Designing a minibinder against VapC

The target is the bacterial tRNA(fMet)-specific endonuclease VapC.

Target sequence: MVIGLDTGFFIALMHKEKEALRLWNDLSLSDIPPVVSMLTIGELLYISFRLNKSDLGKQLAENIFIAANVVPVEREIVEKAAGLKASSGIPYVDSLILATFLISGCKEIHTTDKNHFSRVNTKGVKLFFHYLKKV

Starting binder: MEIPIVPKRAIGMVLIYKISPEALKEFLKEMSKDEREYIKNALKYLIEKNDDRISKKTARELLELVEEVDKEED

In silico complex, binder last:
Amino acid sequence: MVIGLDTGFFIALMHKEKEALRLWNDLSLSDIPPVVSMLTIGELLYISFRLNKSDLGKQLAENIFIAANVVPVEREIVEKAAGLKASSGIPYVDSLILATFLISGCKEIHTTDKNHFSRVNTKGVKLFFHYLKKV
Amino acid sequence: MEIPIVPKRAIGMVLIYKISPEALKEFLKEMSKDEREYIKNALKYLIEKNDDRISKKTARELLELVEEVDKEED
């Protein structure tokens, strides 16, 4: 089963959210790597740089590159994302990440953002919402 | 990049260790003895090969933690 992990999932992981930590541990036991958009790598690095935690952000990115299937943005993804944004109105970055998951064949998507992905009809794809503590 | 399947498990655990060693210890306790044995072998492999994706210090720390759990679960 192919699982998609968005930027919010990794933020929850870094905040020690129990279900995110358990999922990441379980994926380390799986032969099927999770799918992560290259855009998520950029977002996590940006956040870490803004917080003056660049060493931590670089370490996180390195581990994701090793443990996950990091998918770059290509023409097919851009075209799919444009359609998703046009039909649902979610932010374009979210549309690109969701398009990456759909094109990669993800059956489950793990996110913290209940407002955006839930507005898209993703038949055959389950959305899992992780809680992000207010810290 | 070619990563043997066994070392992938050990490398994936590095992130959890750096976030919360306590959470990793709990997950290790939930694993079977066979699963912990696979992890120990992967860590020893990474140390032996000088794999630069994990430092030898971190690999030894993780190996110590797995061995500690094995003793407690016996």
């Amino acid at each position: 089963m192919v699982i998609g992990l968005d930027t919010g999932f990794f933020i929850a992981l870094m905040h020690k959210e129990k279900e995110a930590l358990r999922l990441w541990n379980d994926l380390s036991l799986s032969d099927i790597p999770p799918v992560v958009s290259m855009l998520t790598i950029g977002e996590l690095l940006y956040i870490s740089f803004r917080l003056n935690k660049s060493d931590l952000g670089k370490q996180l990115a390195e581990n994701i590159f090793i443990a996950a299937n990091v998918v770059p943005v290509e023409r097919e993804i851009v075209e799919k994302a444009a359609g998703l944004k046009a039909s649902s109105g979610i932010p374009y970055v979210d549309s690109l990440i969701l398009a990456t998951f759909l094109i990669s064949g993800c059956k489950e998507i793990h996110t913290t953002d209940k407002n955006h992905f839930s507005r898209v009809n993703t038949k055959g794809v389950k959305l899992f919402f992780h809680y992000l503590k207010k810290v | 990049m070619e990563i043997p399947i066994v070392p992938k498990r050990a490398i994936g655990m590095v992130l959890i260790y750096k976030i919360s060693p306590e959470a990793l210890k709990e997950f290790l306790k939930e694993m079977s003895k066979d699963e912990r044995e696979y992890i120990k072998n992967a860590l020893k492999y990474l140390i032996e090969k000088n794999d630069d994706r994990i430092s030898k210090k971190t690999a030894r720390e993780l190996l110590e933690l797995v061995e500690e759990v094995d003793k407690e679960e016996d």

Every structure and outcome here is a computed prediction, and none rests on measured binding.

Problem: The starting binder is the first reference, and the model cannot place it reliably on VapC. What do the replacements K18A and I19F in its first helix do?

Solution: The candidate underperforms in silico and is dropped. Its placement is also uncertain, so contacts cannot tell us why.

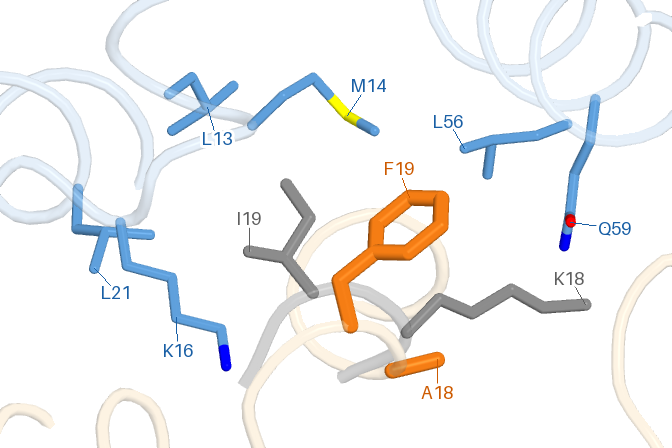
K18A and I19F are shown with target L13, M14 and Q59, with old side chains gray, new ones orange and target residues blue. Throughout, dashed lines are the polar contacts of just the one model drawn; the description keeps to bonds found in a majority of the models.

Problem: Binder F27, in the second helix, has no known partner yet. How does F27D fare?

Solution: It is predicted to diminish binding. No dependable pose emerges, though trading an aromatic ring for a charge may sacrifice useful nonpolar surface.

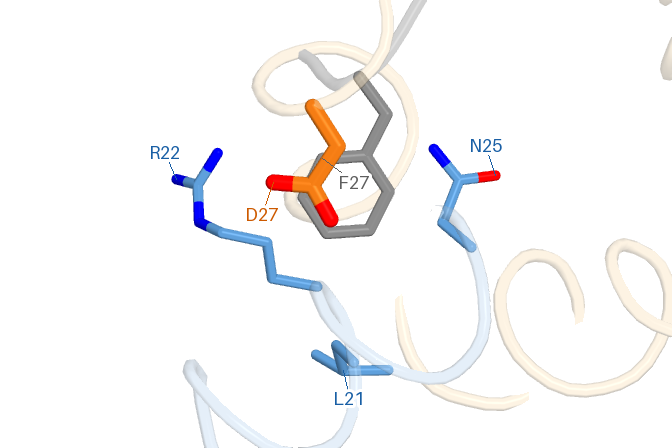
F27D is shown with target L21, R22 and N25.

Problem: Binder E30, in the same helix, also lacks defined contacts. Does E30H change the prediction?

Solution: Predicted binding is about the same, and the pose remains unsettled. The reference stays.

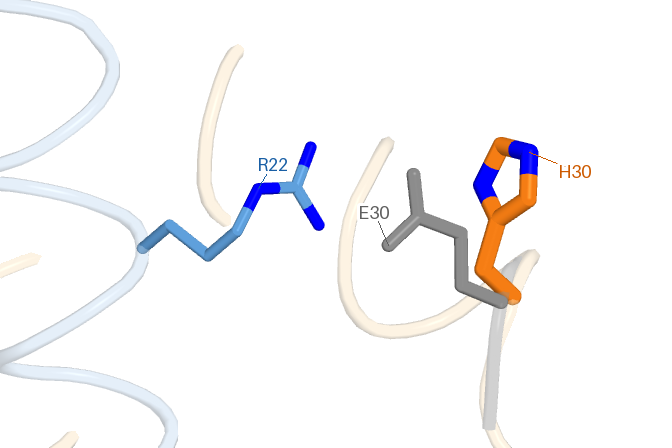
E30H is shown with target R22.

Problem: What if the binder's F27, still without an assigned partner, shrinks to alanine in F27A?

Solution: This candidate is less likely to bind, by the model, and has no reliable pose. Since both aspartate and alanine fall short, losing the ring is a plausible cause.

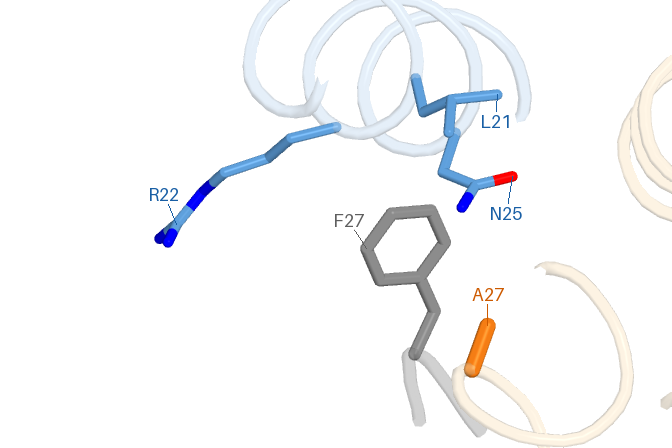
F27A is shown with target L21, R22 and N25.

Problem: The next candidate combines I11E and I19S in the binder's first helix with F27Y and E30F in its second, all at positions without established contacts. What follows?

Solution: It is predicted to bind more weakly and is set aside. The pose stays uncertain, and no single replacement can be blamed.

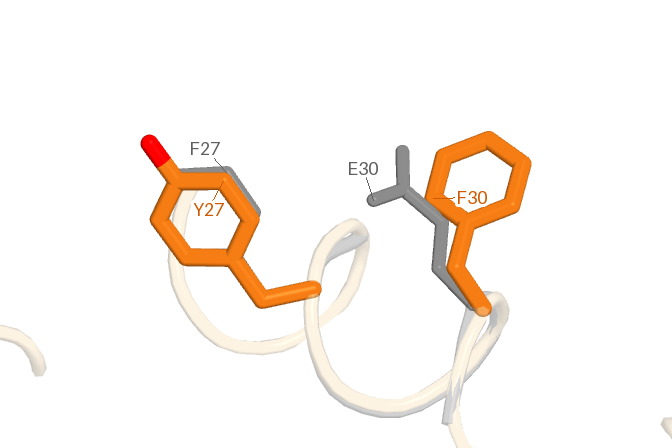
F27Y and E30F are shown with the old binder laid onto the new pose and no target residue close enough to draw.

Problem: Binder K8, in the first helix, has no identifiable partner either. What comes of K8R, which keeps the positive charge?

Solution: It is predicted to boost binding and becomes the reference, now with a well-defined pose. R8 hydrogen-bonds to the backbone of target L27 and S30 and lies against P33 and A67. Arginine's flat guanidinium group can probably bridge backbone oxygens at this helix end better than lysine's amine.

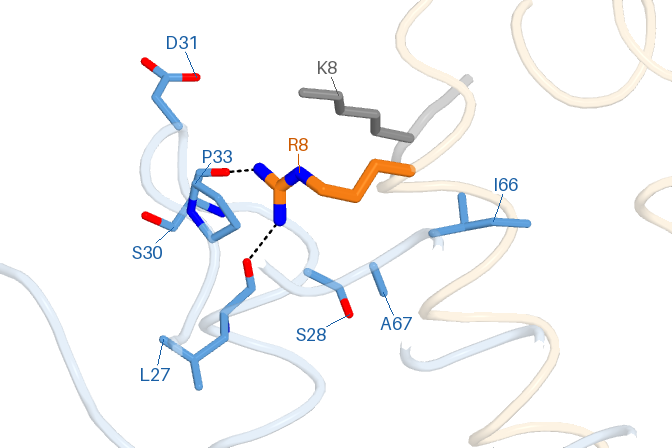
K8R is shown with target L27, S30, P33 and A67.

Problem: Besides R8 and its backbone bonds, the binder's first helix offers R9 to target S28, L29 and D31, L15 to W24, L60 and N63, and I19 to L13 and M14. What happens with R8K, R9K, L15V and I19P together?

Solution: The candidate underperforms badly in silico and is discarded. The defined pose disappears. Losing R8 fits the previous result, but the shorter valine or a helix-disrupting proline could also contribute.

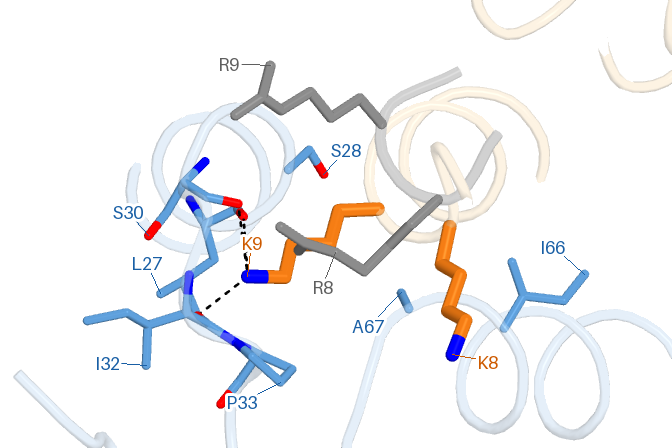
R8K and R9K are shown with target L27, S28, S30 and P33.

Problem: Binder I16, in the first helix, touches target W24 and N25. How much does the isomeric replacement I16L matter?

Solution: The candidate is predicted to bind far more tightly and becomes the reference. L16 meets target L21 and N25, while binder M13 gains contact with N25 and S28, and binder I39 with L29. Leucine branches farther from the backbone and favors helices, which may let the whole face seat better.

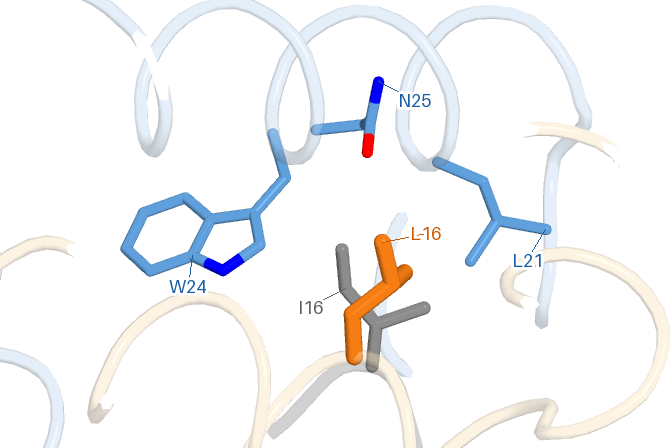
I16L is shown with target L21, W24 and N25.

Problem: Binder I5, early in the first helix, makes no lasting contact with VapC. What does I5R do?

Solution: Predicted binding hardly moves, so I5 stays. The arginine finds no steady partner either, and binder M13 loses touch with target S28.

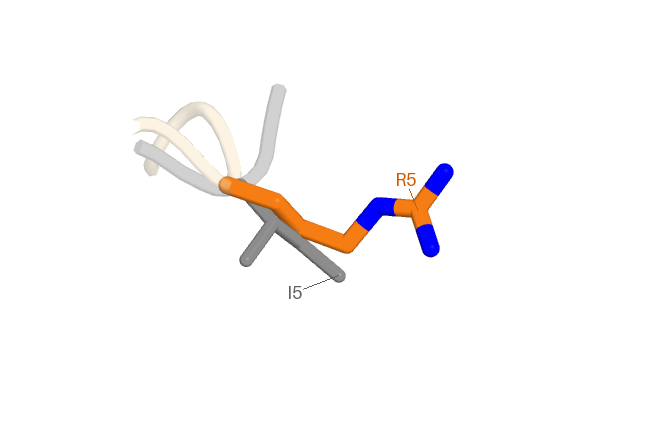
I5R is shown with no target residue close enough to draw.

Problem: In the first helix, binder R9 touches target S28 and forms a salt bridge with D31, while binder I11 rests against N63 and I66. How do R9M and I11T fare together?

Solution: The pair outperforms the reference in silico and is carried forward. M9 gives up the salt bridge but lies along target S28 and L29, and T11 keeps the isoleucine's partners. Binder R8 adds a hydrogen bond to the D31 backbone and binder I54 reaches I66, though M13 loses S28. Methionine may suit the nonpolar L29, and threonine the polar N63, but their effects cannot be separated.

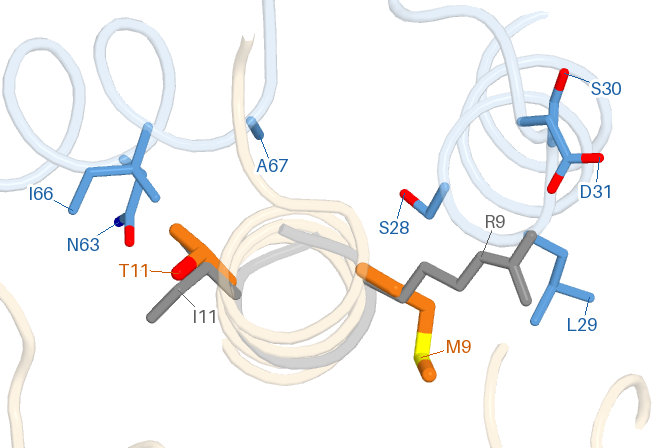
R9M and I11T are shown with target S28, L29, D31, N63 and I66.

Problem: Binder S55 sits in a loop with no persistent target contact. What is the effect of S55N?

Solution: The model rates the two about equally, and the reference stands. N55 is likewise unengaged, and a lost contact between binder L16 and target W24 has no evident cost.

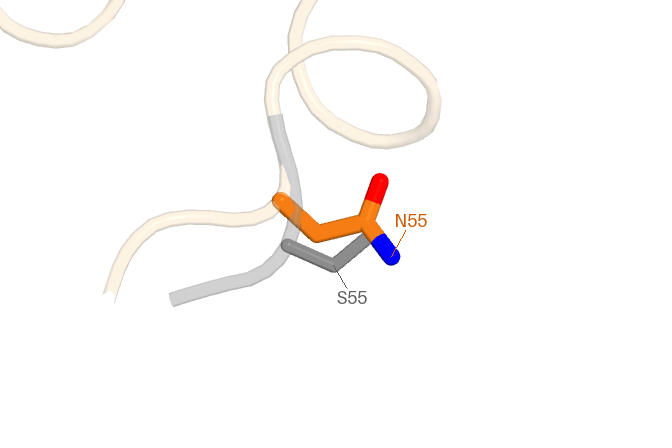
S55N is shown with no target residue within drawing range.

Problem: Binder A23, in the second helix, only grazes target L21. What does the bulkier A23I do?

Solution: Predicted binding is essentially unchanged, and the replacement is not kept. I23 does settle against L21, so an added nonpolar contact need not bring a gain.

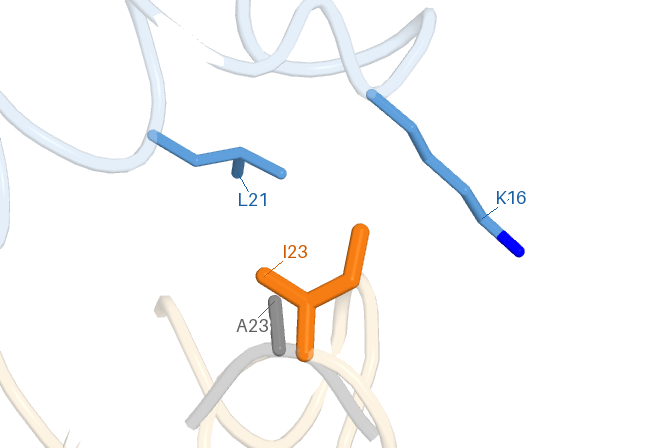
A23I is shown with target K16 and L21.

Problem: Binder D52 is a loop residue without a regular target partner. Does removing its charge through D52N matter?

Solution: The candidate ties with the reference in silico, and D52 remains. N52 has no steady contact either, which probably explains the indifference.

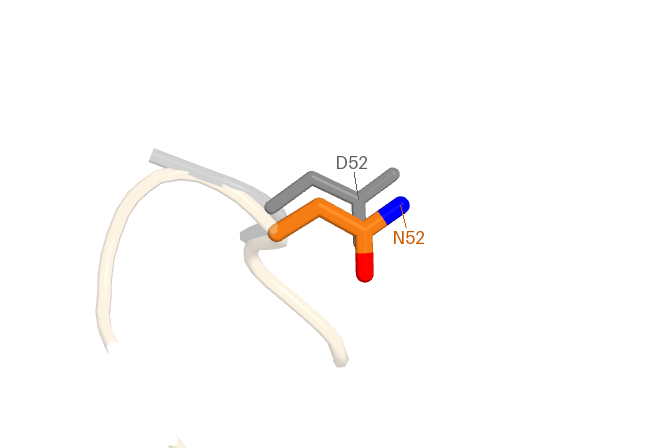
D52N is shown with no target residue near enough to appear.

Problem: Binder M31, in a loop, leans on target L29. How does the aromatic replacement M31F compare?

Solution: By the model, this candidate is much less likely to bind, so M31 stays. F31 still touches L29, but binder M13 and I39 no longer do. The rigid ring probably crowds out neighbors that flexible methionine accommodates.

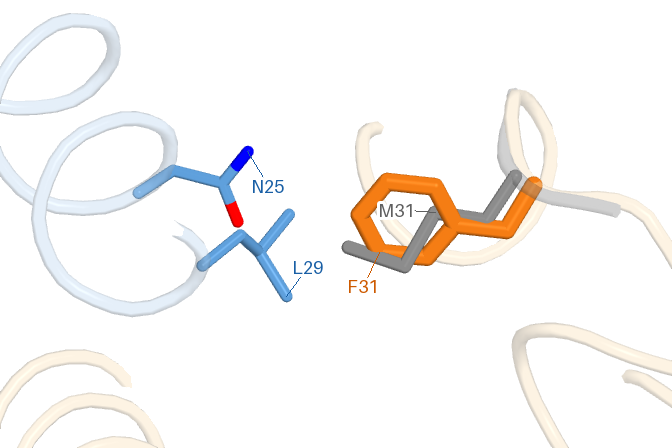
M31F is shown with target N25 and L29.

Problem: Near the binder's N-terminus, I3 touches target A68 and N69, P4 has no steady partner, and I5 now brushes D31. In a later loop, binder R53 lies against target E62 and I66. What do I3D, P4E, I5R and R53K do together?

Solution: They are predicted to boost binding, and all are carried forward. D3 and E4 make no stable target contacts, while R5 forms a salt bridge with target D31 and K53 with E62. These charge pairs may explain the gain, but no replacement is isolated here. I5R alone was neutral earlier, when R9 still paired with D31.

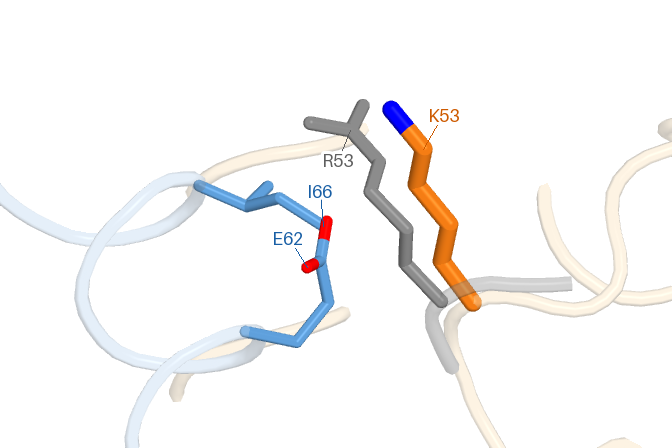
R53K is shown with target E62 and I66.

Problem: Binder M13, in the first helix, contacts target N25 and L29, while T58, in the fourth, has no lasting partner. What results from M13L with T58L?

Solution: Predicted binding stays level, and neither is adopted. Binder L13 touches target S28 instead, perhaps an even trade, and L58 remains unengaged.

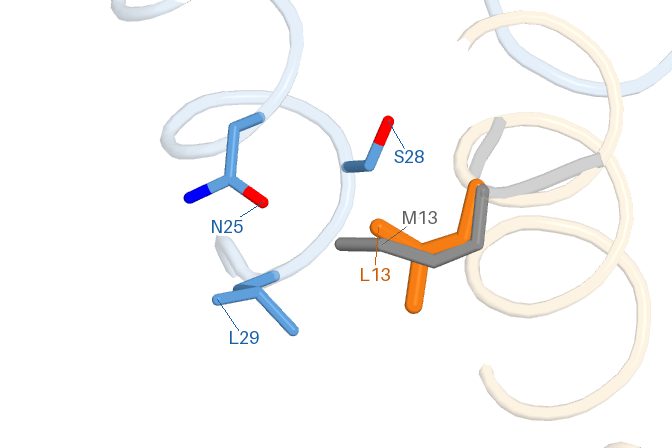
M13L is shown with target N25, S28 and L29.

The best design is the last reference, carrying I3D, P4E, I5R, K8R, R9M, I11T, I16L and R53K. It has a confidently modelled interface and far outperforms the start in silico.

Final binder: MEDERVPRMATGMVLLYKISPEALKEFLKEMSKDEREYIKNALKYLIEKNDDKISKKTARELLELVEEVDKEED

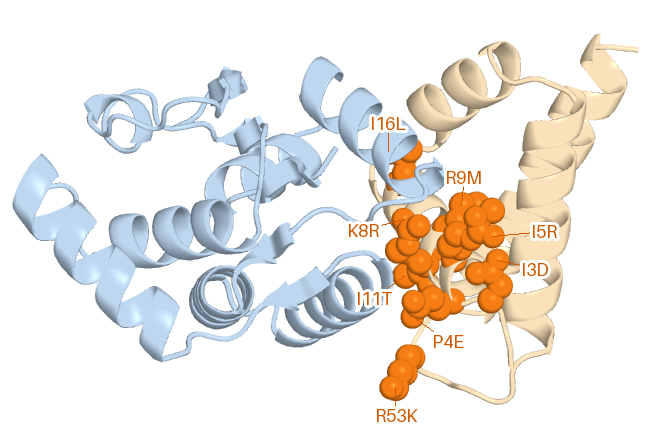
The final complex shows the target in pale blue and the binder in pale orange, with side chains that differ from the start as orange spheres.

The predictions favor a binder whose first helix carries the interface. The clearest preferences are arginine at binder position 8, bonding to the backbone of target L27, S30 and D31, and leucine at 16, against target L21 and N25. Between them, binder G12 hydrogen-bonds through its backbone to target W24. Nonpolar side chains fill out the face: binder L15 meets target W24, L60 and N63, binder I19 meets L13 and M14, and binder F27 meets L21, R22 and N25. Target L29 appears to suit flexible or aliphatic neighbors, supplied by binder M9, M13, M31 and I39, while binder T11 and I54 cover target N63 and I66.

Polar pairs complete the modelled site, with binder R5 at target D31, K53 at E62, E30 at R22 and K18 at Q59, though none is shown to be essential. The predictions argue against lysine at binder position 8, isoleucine at 16, phenylalanine at 31, and alanine or aspartate at 27. The replacements tried at binder positions 23, 52 and 55 offer no predicted gain.